A nanobody against a Rhodanobacter MarR family regulator

The starting design was a 112-residue nanobody (VHH) that lay across two helical stretches of its target and the adjoining loops, using all three CDRs and part of its framework. The target was a DNA-binding MarR family transcriptional regulator from an unclassified Rhodanobacter, possibly a single domain of the protein. Every structure and binding outcome described here was computed, and none was measured.

Target sequence: MSLRDVFSDLVRLETDMWNAIDARLRKEAGVPLGTFSVLLIIDAVTDCYVKDIAEKLPMTVGGASQAVDRIMAKGLCSRKAEATDRRVSIVELTALGKKTIAMGGPVFDDELQRWLGNTDSKRITEFGKTLAKLRASAGGRDPG

Starting nanobody: EVQLVESGGGLVQAGGSLRLSCVASGIASPSPMQAWYRQPPGNERDWVATILEGVSAYADSVKGRFTVSRDNAKNTLYLQMNSLEPEDTATYYCWDNDNEIWGQGTLVTVSS

Computed backbone of the complex, before any changes:
């Protein structure tokens, strides 16, 4: 298998998985996958800052701030001024944001199981480790 | 095609109440997440309220005065607006997130 074949397969797999998950999340939880991904980060990170979102998704801090603003404009999250530095805000889920995760989480997990769960778990684990090593070797480039 | 039709707008004195309705029609089901927005004259569109499966969120300017609700059997989204203020004057739109469409809007004018 050539390196060009590896790249092509990676792109096709990611695109097909993204589109399938996105379609189901829109239908069953009322949000696209891009929004849902941000909500998951806000839910997972204690005292979530906009920079935490930017670090976990391939976007700039400015792009992450704009994504948060769009999500706030739907009532799914809110900003709270950080107690020691008012120029920094903590992003937290609203009750609606938590409901969205509760409805979308099972959908997201079900799709991941459909796409990845039919492959031997040891192979998937090694695939994940290989991806992590490749990302670390690239120097952790930020999207430009 | 899916269409959203708002109704219930009109002229009302400050302190009064109106109930807006948004009826979805067409083949496609509406999104489980639906919202109300409003556009004051000469200004940008502002978020008002969102509802998902009985859980709702409101803009600070309308909390305690407005209530969003949905009747799934009638495929209708409601906005109950109480204690109306002149600053609530706007064209009100419903929004369906899954289909990314707006209704035609219904004008609410609140007079002093």
């Amino acid at each position: 298998m050539s390196l060009r074949d590896v790249f092509s397969d990676l792109v096709r797999l990611e695109t097909d998985m993204w589109n399938a998950i996105d379609a189901r999340l829109r239908k069953e939880a009322g949000v696209p996958l891009g929004t849902f991904s941000v909500l998951l980060i806000i839910d997972a990170v204690t005292d979530c800052y906009v920079k935490d979102i930017a670090e976990k998704l391939p976007m700039t801090v400015g792009g992450a701030s704009q994504a948060v603003d769009r999500i706030m404009a739907k009532g799914l999250c809110s900003r709270k001024a950080e107690a020691t530095d008012r120029r920094v805000s903590i992003v937290e889920l609203t009750a609606l944001g938590k409901k969205t995760i509760a409805m979308g989480g099972p959908v997201f997990d079900d799709e991941l199981q459909r796409w990845l769960g039919n492959t031997d778990s040891k192979r998937i684990t090694e695939f994940g480790k290989t991806l992590a090593k490749l990302r670390a070797s690239a120097g952790g480039r930020d999207p430009g | 095609e899916v269409q959203l039709v708002e109704s219930g707008g009109g002229l009302v004195q400050a302190g009064g109440s109106l109930r807006l309705s948004c009826v979805a029609s067409g083949i496609a089901s509406p999104s489980p997440m639906q919202a109300w927005y409003r556009q004051p004259p000469g200004n940008e569109r502002d978020w008002v309220a969102t509802i998902l499966e009985g859980v709702s969120a409101y803009a600070d300017s309308v909390k305690g005065r407005f209530t969003v609700s949905r009747d799934n059997a009638k495929n209708t989204l409601y906005l109950q607006m109480n204690s109306l203020e002149p600053e609530d004057t706007a064209t009100y739109y419903c929004w369906d997130n899954d289909n990314e469409i707006w209704g035609q809007g219904t004008l609410v004018t609140v007079s002093s």

Residues are numbered sequentially along each chain, not by an antibody scheme. In CDR1, Pro32 and Met33 covered the target's Lys27 to Val31 and Leu76. Framework residues Tyr37 and Trp47, with Thr50 of CDR2, met the target's Ala73 to Gly75, with Tyr37 and Thr50 making hydrogen bonds to its backbone. Leu52, Glu53, Val55 and Ala57 of CDR2 lay along the target helix running from Ala95 to Met103. In CDR3, Asn97 hydrogen-bonded to the backbone of target Gly30, while Asp98 and Glu100 faced target Arg26.

Each variant carried one swap in the nanobody and was compared with the reference, the best design up to that point.

1. The CDR2 swap p.Ser56Ala left predicted binding about the same. Neither serine nor alanine made steady contact with the target, so the lost hydroxyl apparently had no role in recognition. The starting design remained the reference.

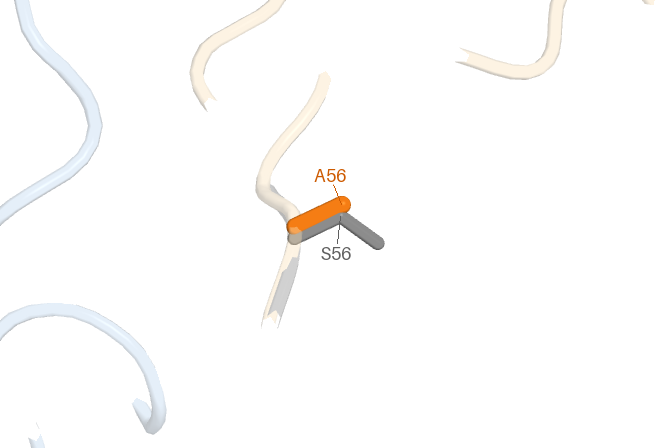
The p.Ser56Ala site, with the old side chain gray and the new one orange; target residues, blue in these close-ups, are too distant to appear here. Only one of the repeated predictions is pictured each time, with dashes for its possible hydrogen bonds; a bond that most other predictions lack is treated as absent in the text.

2. With p.Leu52Ile in CDR2, the nanobody was a far poorer predicted binder. Leucine had nestled against the target's Leu96, Lys99, Thr100 and Met103, whereas the variant could not be placed reliably. Isoleucine is equally large and hydrophobic but branches nearer the backbone, which suggests that shape mattered at this site. Leucine was kept.

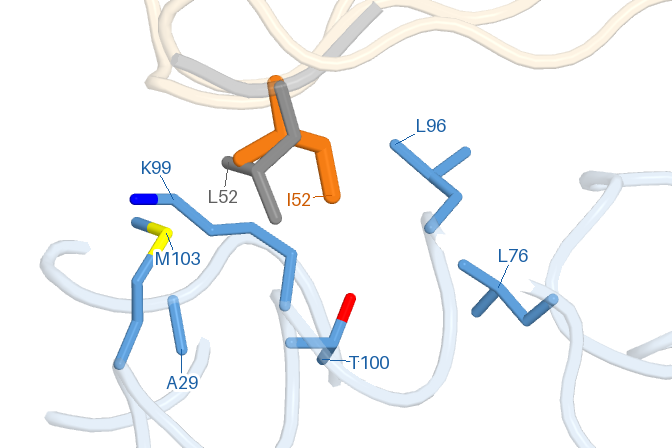
The p.Leu52Ile swap among target residues including Leu96, Lys99, Thr100 and Met103.

3. In CDR3, p.Asp98Glu had no appreciable predicted effect. Aspartate had rested against target Arg26, and the longer glutamate leaned on target Lys27 instead. Trading one basic neighbour for another seemed an even exchange, and the swap was not adopted.

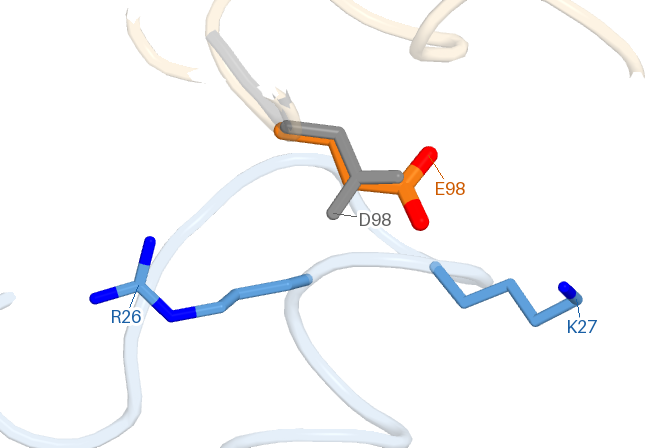
The p.Asp98Glu swap beside target Arg26 and Lys27.

4. The variant carrying p.Gly54Asp in CDR2 performed on a par with the reference in silico. Glycine had made no lasting contact, but aspartate formed a salt bridge with target Lys99, as did the nanobody's Glu53. Exposed ion pairs often barely repay the cost of shedding water, which may explain why they brought no gain. The reference stood.

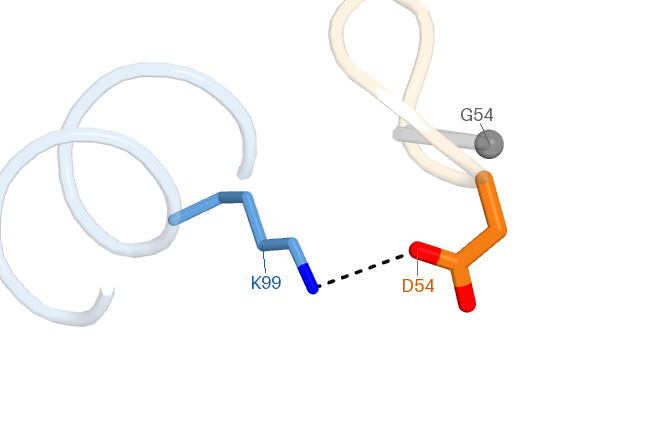
The p.Gly54Asp swap near target Lys99.

5. By the model, p.Glu53Asp in CDR2 made the nanobody about as likely to bind as before. The shorter acid preserved the packing against target Lys99 and Met103 and added a salt bridge to the lysine. Again, pairing a charge with this lysine offered no evident advantage, and glutamate stayed.

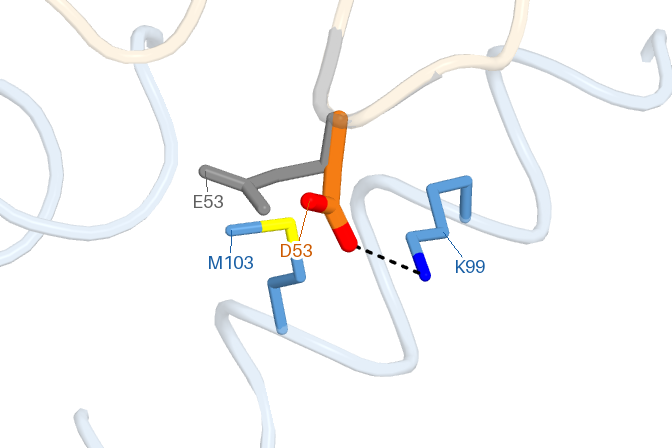
The p.Glu53Asp swap with target Lys99 and Met103.

6. The p.Leu52Met variant underperformed in silico. Methionine retained leucine's contacts with target Thr100 and Met103 and reached Ala29, but let go of Leu96 and Lys99. A flexible, unbranched chain probably filled this CDR2 site less snugly. Together with the isoleucine result, this implied that hydrophobicity alone was not enough, and leucine remained.

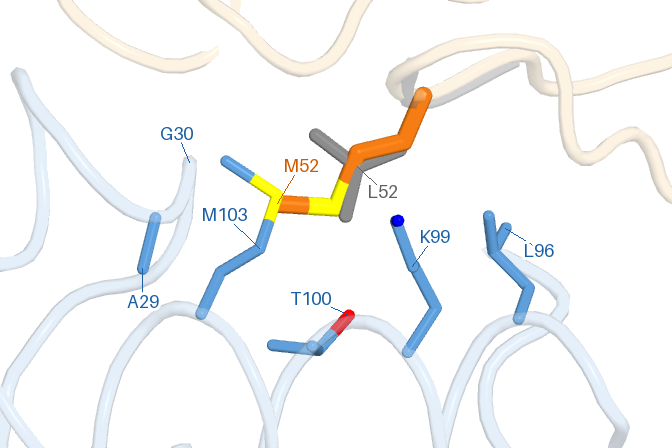
The p.Leu52Met swap amid target residues including Ala29, Leu96, Lys99, Thr100 and Met103.

7. For p.Val55Ala in CDR2, the predicted effect was negative. Valine had covered the target's Ala95, Leu96 and Lys99, but alanine reached only the lysine, and the nanobody's Ala57 lost touch with target Gly75. Removing two methyl groups likely left the nonpolar face of the helix less well covered. The swap was dropped.

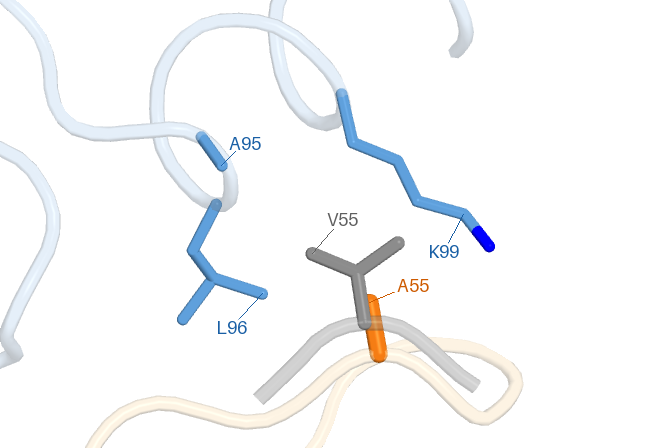
The p.Val55Ala swap opposite target Ala95, Leu96 and Lys99.

8. The swap p.Glu53Leu made binding much less likely, by the model. Glutamate had lain against target Lys99 and Met103, but with leucine no dependable pose emerged. Since aspartate had been tolerated, this CDR2 position appeared to need an acidic, or at least polar, group near the lysine. Glutamate was retained.

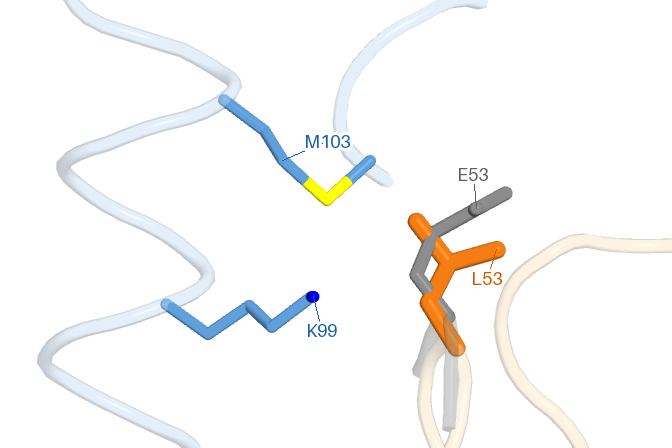
The p.Glu53Leu swap next to target Lys99 and Met103.

9. In CDR3, p.Glu100Lys had a strongly negative predicted effect. Glutamate had formed a salt bridge with target Arg26, and the variant found no convincing placement. Reversing the charge would both remove that attraction and bring two positive groups together. The reference was unchanged.

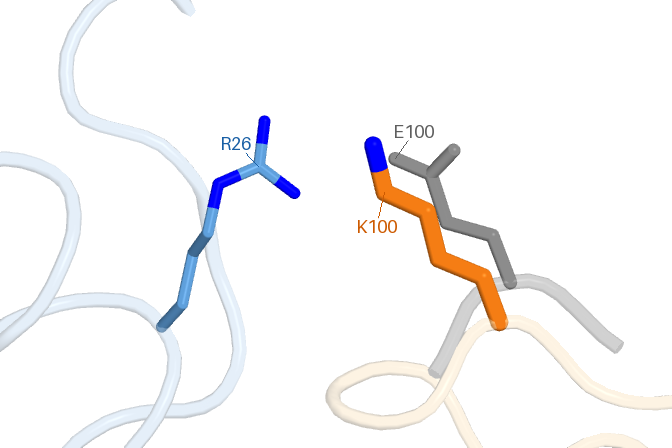
The p.Glu100Lys swap facing target Arg26.

10. With p.Val55Asn, the design was a poorer predicted binder. Of valine's partners on the target, asparagine held only Lys99, giving up Ala95 and Leu96. The nanobody's Glu53 also parted from target Lys99, and its Ala57 from target Gly75. Neither a small side chain nor a polar one had replaced valine, pointing to a need for nonpolar bulk. Valine was kept.

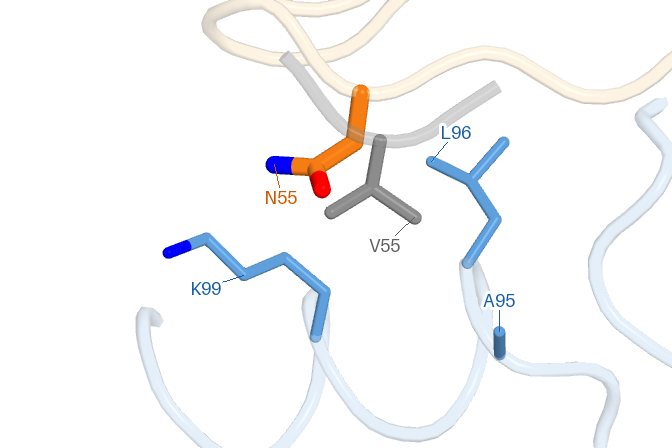
The p.Val55Asn swap alongside target Ala95, Leu96 and Lys99.

11. The CDR1 variant p.Pro32Glu underperformed severely in silico. Proline had fitted against the target's Lys27, Glu28, Ala29 and Gly30, where a helix gives way to a loop, and with glutamate the binding mode became uncertain. Loss of the rigid ring, or a new negative charge near target Glu28, could have been responsible. The swap was discarded.

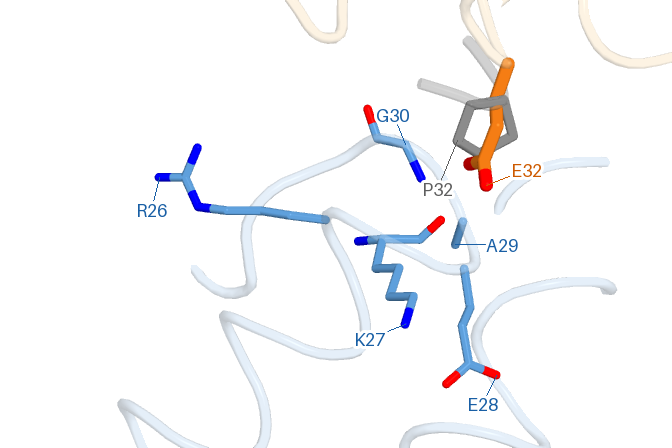
The p.Pro32Glu swap against the target stretch from Arg26 to Gly30.

12. The swap p.Glu100Gln gave a much poorer predicted binder. Glutamine resembles glutamate in shape but cannot form its salt bridge with target Arg26, and the complex had no trustworthy pose. Because a neutral residue fared badly, as lysine had, the missing negative charge was the simplest explanation for both. Glutamate stayed.

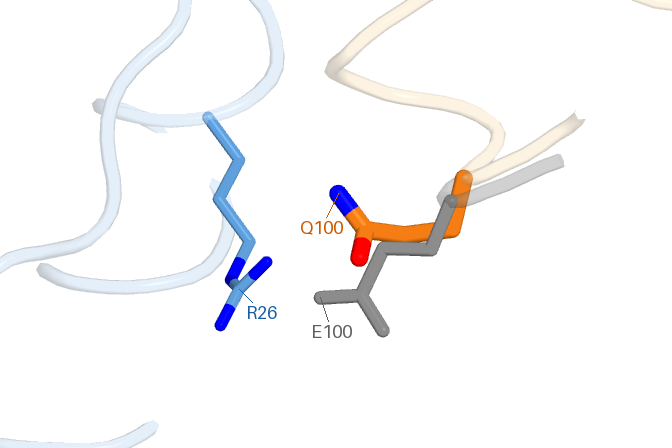
The p.Glu100Gln swap near target Arg26.

13. For p.Ser31Phe in CDR1, the predicted effect was large and negative. Serine had only grazed target Arg26 and Gly30, and phenylalanine made no stable contact. Next door, the nanobody's Pro32 lost target Lys27 and Ala29, and its Met33 lost target Gly30. The bulky ring seemed to displace CDR1, and a new salt bridge from nanobody Glu53 to target Lys99 did not compensate. The starting design was still the reference.

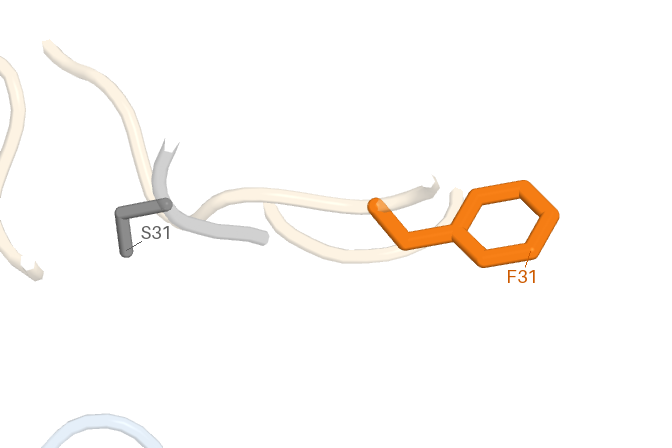
The p.Ser31Phe site, with the old binder laid onto the new pose and no target residue near enough to be drawn.

14. The CDR3 variant p.Asn97Gly outperformed the reference in silico. Asparagine's hydrogen bond to the backbone of target Gly30 disappeared, and glycine merely brushed target Arg26 and Gly30. However, the nanobody's Trp95 now packed against target Lys74. The room or flexibility provided by glycine may have let CDR3 settle more favorably, outweighing the lost bond. This variant became the reference.

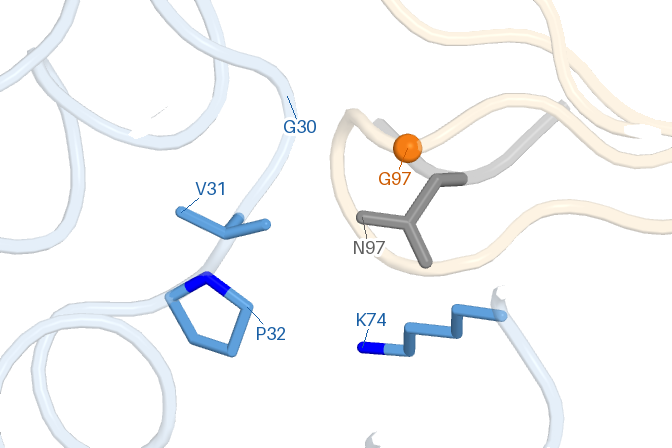
The p.Asn97Gly swap with target Gly30, Val31, Pro32 and Lys74.

15. Made on the Gly97 background, p.Asp98Glu yielded a better predicted binder. In this reference, Asp98 already formed a salt bridge with target Lys27. Glutamate kept it and packed against both Arg26 and Lys27, while the nanobody's Glu100 regained its salt bridge to target Arg26. The same swap had been neutral in variant 3, so the extra reach apparently helped only once position 97 was glycine. The swap was carried forward.

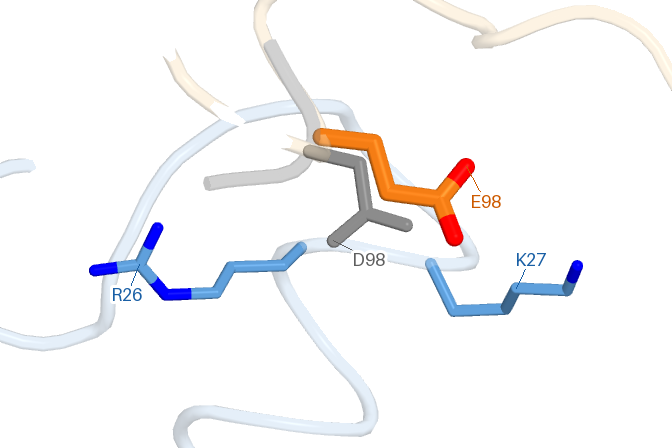
The p.Asp98Glu swap on the Gly97 background, beside target Arg26 and Lys27.

The best design overall combined p.Asn97Gly and p.Asp98Glu. It was a far better predicted binder than the start, with a confidently modelled interface.

Final nanobody: EVQLVESGGGLVQAGGSLRLSCVASGIASPSPMQAWYRQPPGNERDWVATILEGVSAYADSVKGRFTVSRDNAKNTLYLQMNSLEPEDTATYYCWDGENEIWGQGTLVTVSS

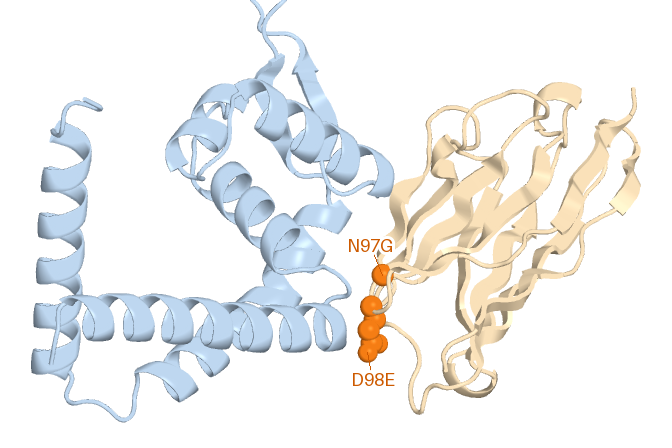
The whole final complex, with the target pale blue, the nanobody pale orange and the p.Asn97Gly and p.Asp98Glu sites as orange spheres.

For this target, the predictions favored acidic side chains facing its Arg26 and Lys27: glutamate at nanobody position 100 and, with glycine at 97, glutamate at 98. Along the target's Ala95 to Met103 helix, they favored closely fitting nonpolar residues, leucine at 52 and valine at 55, with either acid at 53. In CDR1, they favored proline at 32 and a small neighbour at 31. The nanobody's Met33, Tyr37, Trp47, Thr50, Ala57 and Trp95 also contributed to the final interface, but were never varied.

The models argued against removing the negative charge at 100, reshaping the side chain at 52, putting leucine at 53, using a smaller or polar residue at 55, adding bulk at 31 or placing glutamate at 32. Extra salt bridges to target Lys99 brought no predicted benefit.